Sequence edits in a nanobody against a Streptomyces DUF7848 domain-containing protein

Target, the DUF7848 domain-containing protein: MAHTIRHAPEGGITYEVICAAYRCGAESGPQDEQEAAQDWALRHTGRTGHDLFRRVFTDHARVTRTAEPSHDPNPVGRDGGGG

Starting nanobody, numbered sequentially along the chain: QVQLVESGGGLVQAGGSLRLSCAASGNISRINDAGWYRQTPGSQRELVATIFLNSRYGAGNTNYVDSVKGRFTISGDNAKNTVYLQMSSLKPEDTAVYYCNLEILLAGRNRLYDYWGQGTQVTVSS

Co-folded model of the target and the binder:
Amino acid sequence: MAHTIRHAPEGGITYEVICAAYRCGAESGPQDEQEAAQDWALRHTGRTGHDLFRRVFTDHARVTRTAEPSHDPNPVGRDGGGG
Amino acid sequence: QVQLVESGGGLVQAGGSLRLSCAASGNISRINDAGWYRQTPGSQRELVATIFLNSRYGAGNTNYVDSVKGRFTISGDNAKNTVYLQMSSLKPEDTAVYYCNLEILLAGRNRLYDYWGQGTQVTVSS
């Protein structure tokens, strides 16, 4: 039974930054645009002087079942292997 | 679509107290960050206080300009979509127009938007 996994672009990508300064931990939260997360970090630095951020990128993957084509030399389908 | 309403300003004698409020209305998921700024004629807006309401170490990480430390307290209440500035021991040099600035996550969006209030006058008489 074969499965494939690939990026699922319909889910989009989210971008998040977290201030890494000692005891700060302030977050942008998820942003749909990388520039929005970057802008938040720049504003945070301007307001606090904190300059180190952890960046988190989140995407989606889709797993699909693939049936072997009937061109298999032994063309009997496998139970539980399809789909 | 979001509107900010500032309130709580006015005239007060030196040594007195005021509480500024900044309430956001609209389809809001949360206030992520907030700040109070002040401005006198002919000068740039000055950051007074900030609060970061979305933090790994809990809400309420705050910062203040030195001239107001120990006298002013910023706070936020996401249940009411409101941010406050409690001002105590007011001095004539605190006289300014005070502006709230909110970074807000709109409902159904993964994007922060930056909103400014229209300003509220605080006047401290000697």
């Amino acid at each position: 039974m074969a499965h494939t996994i690939r990026h699922a672009p319909e889910g989009g990508i989210t971008y998040e930054v977290i201030c890494a300064a000692y005891r700060c931990g302030a977050e942008s939260g998820p942003q749909d645009e990388q520039e929005a997360a970057q802008d938040w970090a720049l504003r945070h630095t301007g307001r606090t002087g904190h300059d180190l951020f952890r960046r988190v990128f989140t995407d989606h993957a889709r797993v699909t079942r693939t049936a072997e084509p009937s061109h298999d030399p032994n063309p009997v389908g496998r139970d539980g292997g399809g789909g | 679509q979001v509107q900010l309403v500032e309130s709580g300003g006015g005239l007060v004698q030196a040594g007195g107290s005021l509480r500024l409020s900044c309430a956001a209305s609209g389809n809001i998921s949360r206030i992520n960050d907030a700040g109070w700024y002040r401005q006198t004629p002919g000068s740039q807006r000055e950051l007074v206080a900030t609060i970061f309401l979305n933090s790994r170490y809990g809400a309420g990480n705050t910062n203040y300009v030195d001239s107001v430390k120990g006298r002013f307290t910023i706070s936020g209440d996401n249940a009411k979509n409101t941010v406050y500035l409690q001002m105590s021991s007011l001095k004539p040099e605190d006289t300014a127009v005070y502006y709230c600035n909110l970074e807000i996550l709109l409902a159904g969006r993964n994007r922060l938007y930056d909103y400014w209030g229209q300003g509220t006058q605080v006047t401290v008489s000697s």

All structures and binding outcomes described here were predicted by computation, and none was measured.

1. The first round made the edit Asn110His in the nanobody's CDR3. Asn110 lay against target Pro30, Gln31 and Asp32 and hydrogen-bonded to Asp32. Set against the parent sequence, the variant was predicted to be a weaker binder and was dropped. Histidine kept these contacts and also reached target Thr14, so the contacts did not explain the decline.

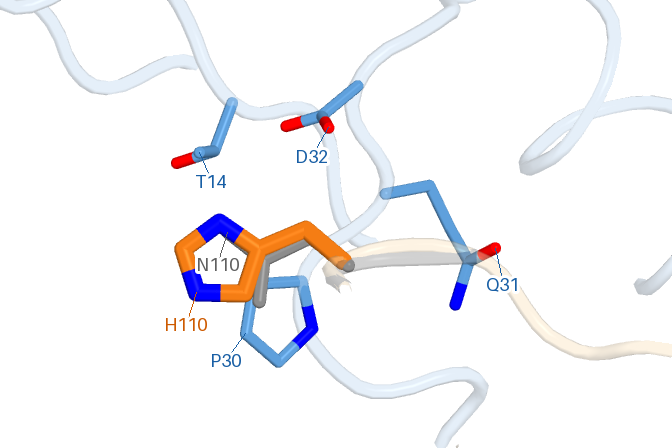
Asn110His beside target Thr14, Pro30, Gln31 and Asp32, with the old side chain gray, the new one orange and the target's residues blue. Dashes in these pictures mark polar contacts in a single prediction; some don't hold up in repeat predictions, and the text doesn't count them.

2. Asn54Lys changed a CDR2 residue whose backbone hydrogen-bonded to that of target Glu27. The prediction was a better binder, and the variant became the parent sequence. Lysine preserved the bond and rested against target Glu27 and Gly29, while binder Asn110 left target Pro30. A longer, positive side chain probably suited this acidic loop.

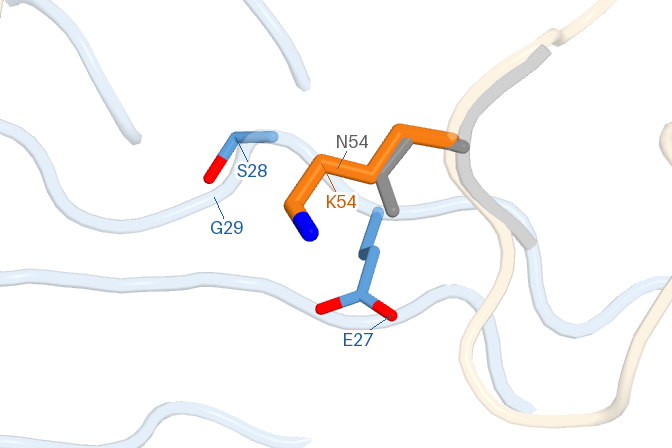
Asn54Lys with target Glu27, Ser28 and Gly29.

3. Arg111Pro replaced a CDR3 arginine that formed a salt bridge with target Glu33 and touched Ala36. The binder with this edit was modelled as a far weaker hit than the parent sequence and was discarded. No reliable bound arrangement emerged. Proline may have distorted a stretch whose neighboring residues bonded to the target through their backbones.

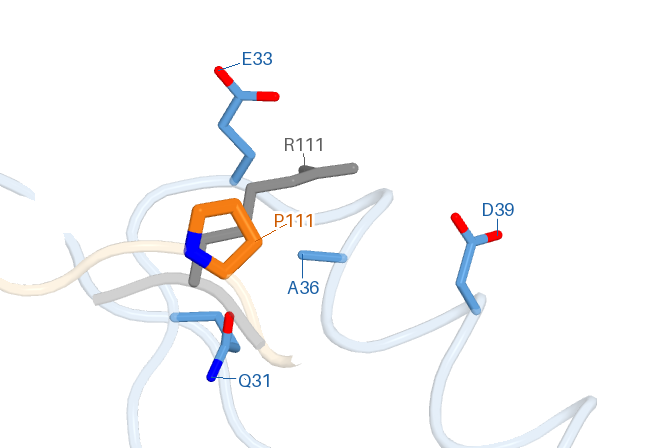
Arg111Pro with target Gln31, Glu33, Ala36 and Asp39.

4. Ser55Asn and Arg111Ala were tried together. Ser55, in CDR2, hydrogen-bonded to the backbone of target Gly25, while Arg111 met target Glu33 and Ala36. The pair was predicted to be detrimental to binding and was not kept. Asn55 bonded to the backbone of target Cys24 instead, and Ala111 only grazed target Gln31. Lost contact at position 111 was a plausible cause, although neither edit was tested alone.

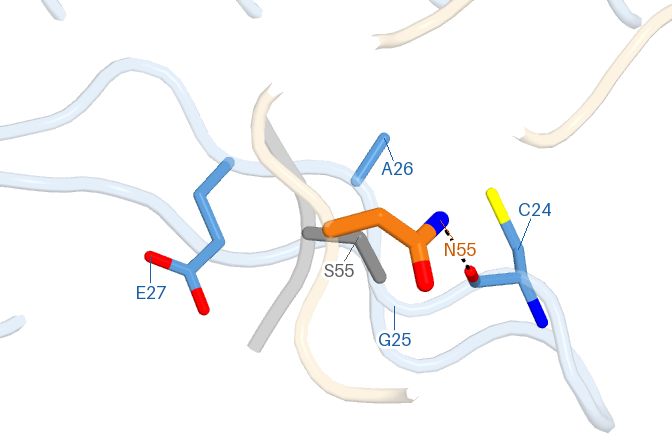
Ser55Asn with target Cys24, Gly25, Ala26 and Glu27.

5. This round combined Asp33Glu in CDR1 with Phe52Ile in CDR2. Asp33 touched and hydrogen-bonded to target Trp40, and Phe52 covered target Ala26, His44, Arg47 and Thr48. The variant was computed to bind far more weakly than the parent sequence, which stood. The new glutamate engaged target His44 and Arg47 instead of Trp40, isoleucine retained only Ala26 and His44, and binder Lys54 lost its backbone bond. Either edit could have spoiled the fit against the target's helix.

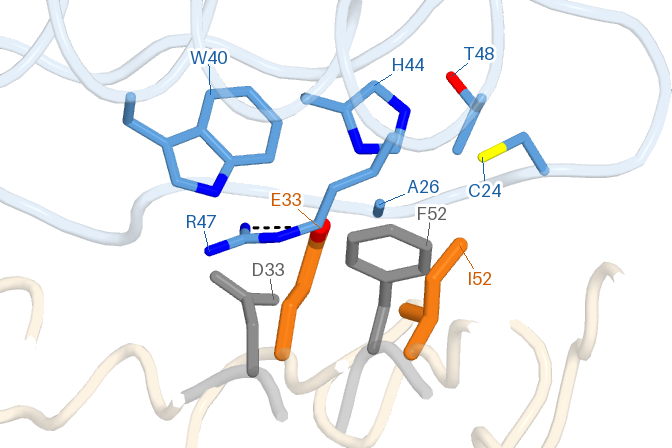
Asp33Glu and Phe52Ile with target Ala26, Trp40, His44, Arg47 and Thr48.

6. Leu112Phe altered a CDR3 residue that nestled against target Ser28, Gln31 and Trp40, its backbone bonded to Gln31. The modelled result was a much worse binder, and leucine stayed. The nanobody could not be placed with confidence, perhaps because the rigid ring was too bulky for the space leucine filled.

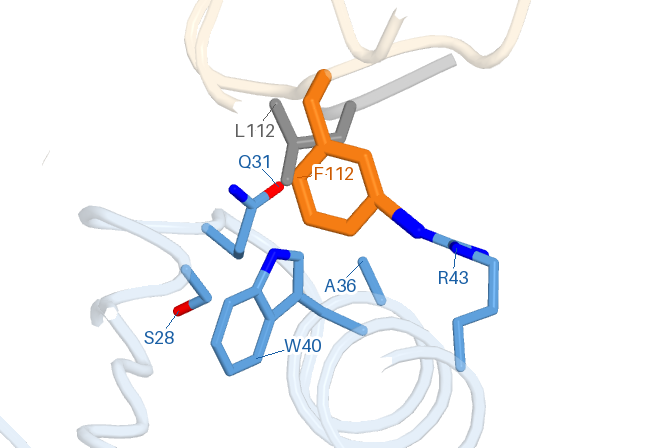
Leu112Phe with target Ser28, Gln31, Ala36, Trp40 and Arg43.

7. Tyr57Phe in CDR2 was paired with Asn101Phe in CDR3. Tyr57 rested on target Gly25, and Asn101 hydrogen-bonded to target Arg47. With these edits, the binder was a far weaker predicted hit and was set aside. Its position on the target was uncertain. Both edits removed polar groups, and Phe101 added bulk near the target arginine, but their effects could not be separated.

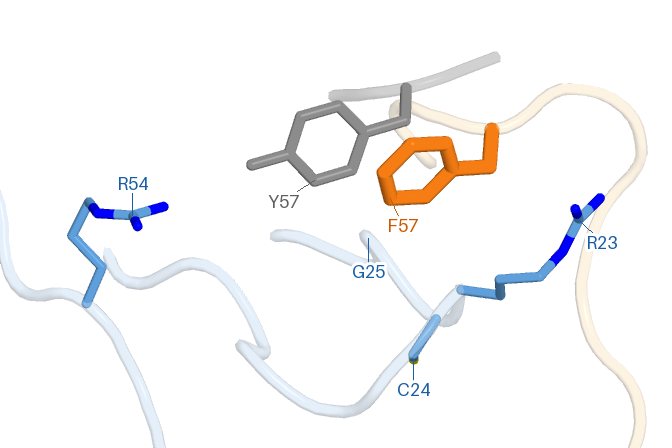
Tyr57Phe with target Arg23, Cys24, Gly25 and Arg54.

8. Glu103Asp and Arg111Tyr both lay in CDR3. Glu103 formed a salt bridge with target Arg43, while Arg111 paired with target Glu33 and touched Ala36. The combination was predicted to benefit binding, and both edits were carried forward. Asp103 bridged target Arg43 and Arg47, and Tyr111 lay against target Glu33 and Ala36. Binder Asp33 and Asn101 gained polar contacts with target Arg47, as did binder Asn110 with target Asp32. The shorter acid, the aromatic ring or both may have improved the fit.

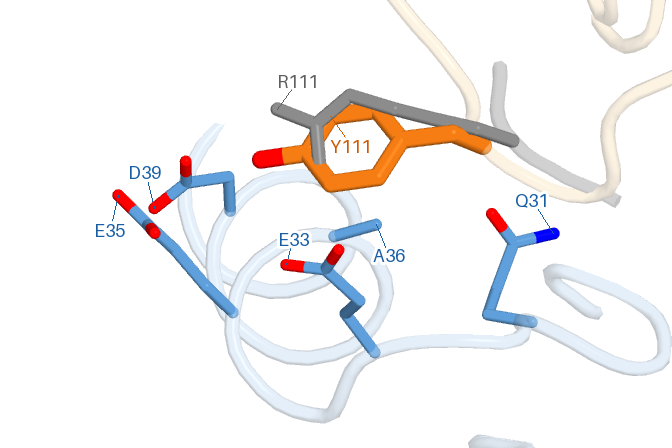
Arg111Tyr with target Gln31, Glu33, Glu35, Ala36 and Asp39.

9. Leu105Ser and Leu112Trp followed, also in CDR3. Leu105 only brushed target Gln31, whereas Leu112 sat against target Ser28, Gln31 and Trp40. Compared with the parent sequence, the variant was a far weaker binder in the prediction and was rejected. It gave no dependable complex. Crowding at position 112 would agree with round 6, although the serine may have contributed.

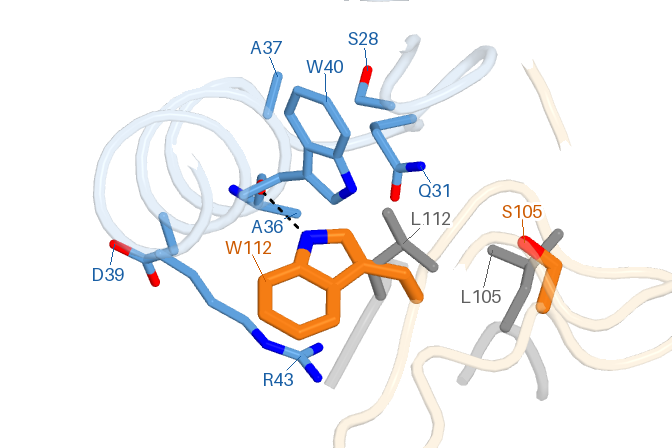
Leu105Ser and Leu112Trp with target residues including Ser28, Gln31, Ala36 and Trp40.

10. Phe52Tyr added a hydroxyl to the ring that contacted target Ala26, His44 and Thr48. The computed outcome was a better binder, which became the parent sequence. Tyrosine lay against target Ala26, Trp40 and His44 and hydrogen-bonded to His44 and Arg47, although binder Asp103 lost its packing against target Arg43. The hydroxyl probably satisfied polar groups on the helix while the ring preserved a close fit.

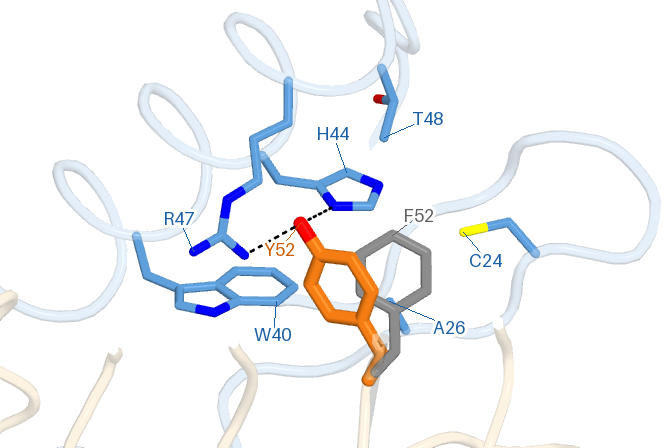
Phe52Tyr with target Ala26, Trp40, His44, Arg47 and Thr48.

11. Tyr52Arg was combined with Asn110His. Tyr52 engaged target Ala26, Trp40, His44 and Arg47, and Asn110 met target Gln31 and Asp32. The edited binder was predicted to be a much weaker hit and was not retained. No trustworthy binding geometry was found. Arginine may have been repelled by target Arg47, but Asn110His had already been unfavorable alone.

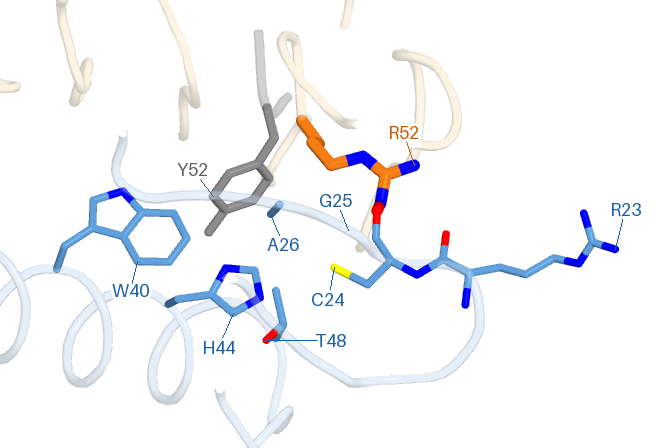
Tyr52Arg with target residues including Ala26, Trp40, His44 and Thr48.

12. Arg56Lys changed a CDR2 residue that touched target Ile18, formed a salt bridge with Glu27 and sat near the target's like-charged Arg54. The edit was expected to be about neutral for binding, and the parent sequence stood. Lysine kept the backbone bonds to target Gly25 and Glu27 but lost the Ile18 contact and the salt bridge. Binder Lys54 now paired with Glu27, which may have compensated.

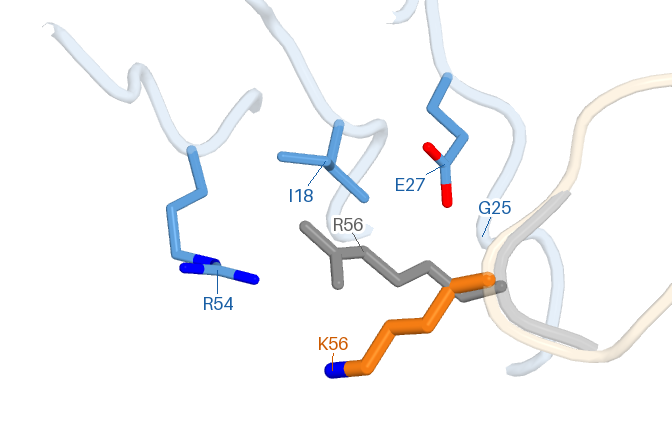
Arg56Lys with target Ile18, Gly25, Glu27 and Arg54.

13. Ala34Trp replaced a CDR1 residue in marginal contact with target Arg47. The variant was modelled as a far weaker binder than the parent sequence and was dropped. With no confident placement, contacts offered no explanation, though tryptophan may have been too large for the position.

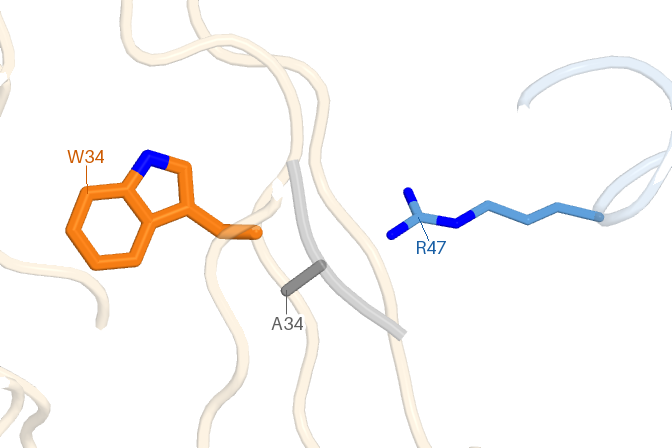
Ala34Trp with target Arg47.

14. Arg30Gly in CDR1 accompanied Tyr52Asn. Arg30 hydrogen-bonded to the backbone of target Ser28, and Tyr52 spanned target Ala26, Trp40, His44 and Arg47. The prediction was a much worse binder, so neither edit was kept. Gly30 made no lasting contact, Asn52 retained only Ala26, and binder Asn101 and Asp103 each lost some contact with the helix. New contacts elsewhere, including a salt bridge from binder Arg56 to target Glu16, apparently could not offset these losses.

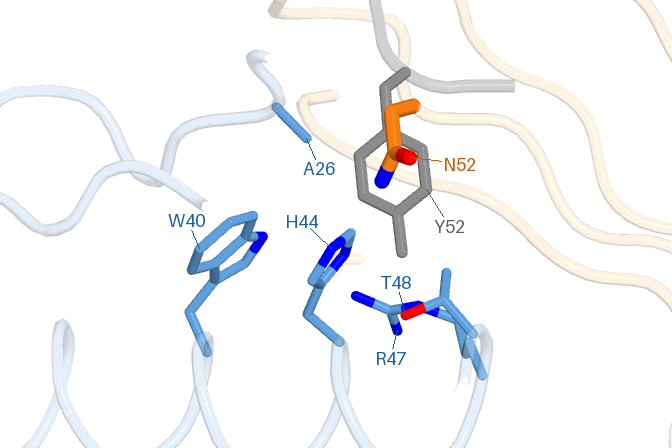
Tyr52Asn with target Ala26, Trp40, His44, Arg47 and Thr48.

15. Gly35Asp placed an acid at a CDR1 position that scarcely reached target Arg47. The resulting binder was computed to be a far weaker hit, and glycine remained. Aspartate formed salt bridges with target Arg43 and Arg47, but binder Arg30, Lys54 and Asn101 lost contacts with target Ser28, Gly29 and Arg47, respectively. Making room for the side chain may have shifted the wider interface.

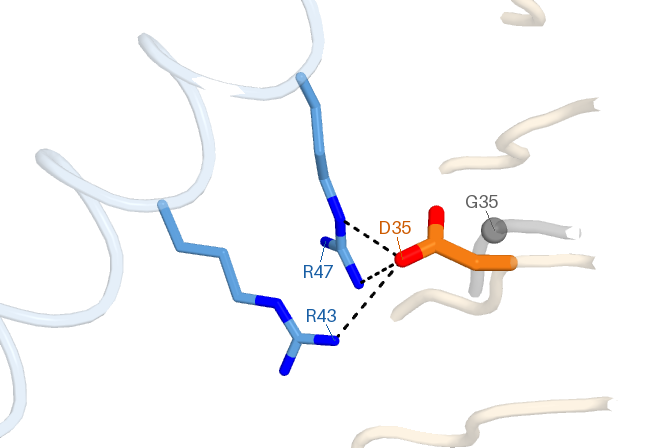
Gly35Asp with target Arg43 and Arg47.

16. Asn32Gln lengthened a CDR1 side chain that hydrogen-bonded to the backbone of target Glu27. The edit was predicted to be strongly detrimental to binding and was discarded. Glutamine kept that bond and reached the backbone of target Ser28, but binder Arg30 lost its own bond there. Binder Asp33 and Tyr52 also lost contacts with target Arg47 and Trp40, respectively, suggesting that the extra length displaced its neighbors.

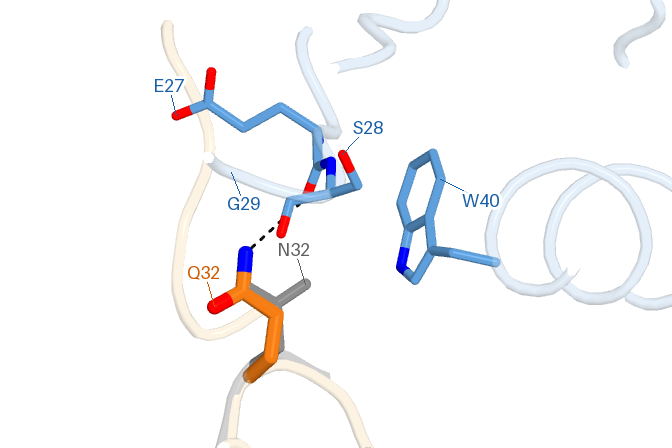
Asn32Gln with target Glu27, Ser28, Gly29 and Trp40.

The best design, reached in round 10, carried Phe52Tyr, Asn54Lys, Glu103Asp and Arg111Tyr. It was predicted to bind far better than the starting nanobody, with a confidently modelled interface.

Final sequence: QVQLVESGGGLVQAGGSLRLSCAASGNISRINDAGWYRQTPGSQRELVATIYLKSRYGAGNTNYVDSVKGRFTISGDNAKNTVYLQMSSLKPEDTAVYYCNLDILLAGRNYLYDYWGQGTQVTVSS

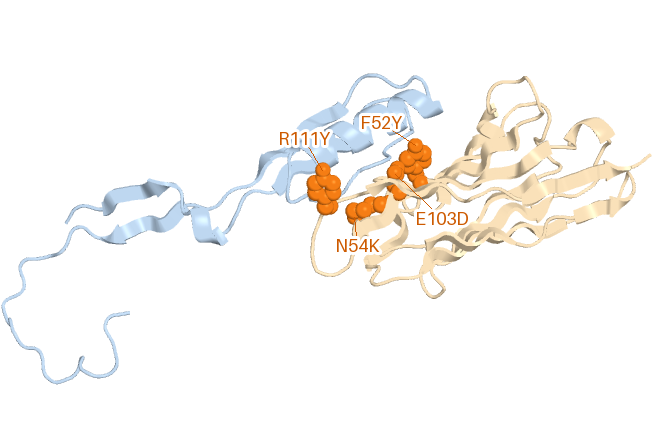
The final complex, with the target pale blue, the binder pale orange and the side chains that differ from the start as orange spheres.

Against the target helix bearing Trp40, Arg43, His44 and Arg47, the predictions favored aromatic and acidic partners. Binder Tyr52 supplied both a ring and a hydrogen-bonding hydroxyl, the short acids Asp33 and Asp103 met the arginines, and Asn101 bonded to Arg47.

Along the target loop from Arg23 to Glu33, they favored hydrogen bonds to the backbone, made by binder Arg30, Asn32 and Ser55, and positive side chains at positions 54 and 56 near target Glu27. Position 56 accepted arginine or lysine. At the loop's far end, the preferred binder residues were Asn110, Tyr111 and the medium-sized hydrophobic Leu112, although Tyr111 was tested only together with Asp103.

The predictions disfavored aromatic bulk at binder positions 34 and 112, proline at 111, histidine at 110, aspartate at 35 and a longer amide at 32. Variants lacking the ring at 52 also fared poorly, though each carried a second edit. An added salt bridge or hydrogen bond did not ensure better predicted binding when established contacts were lost around it.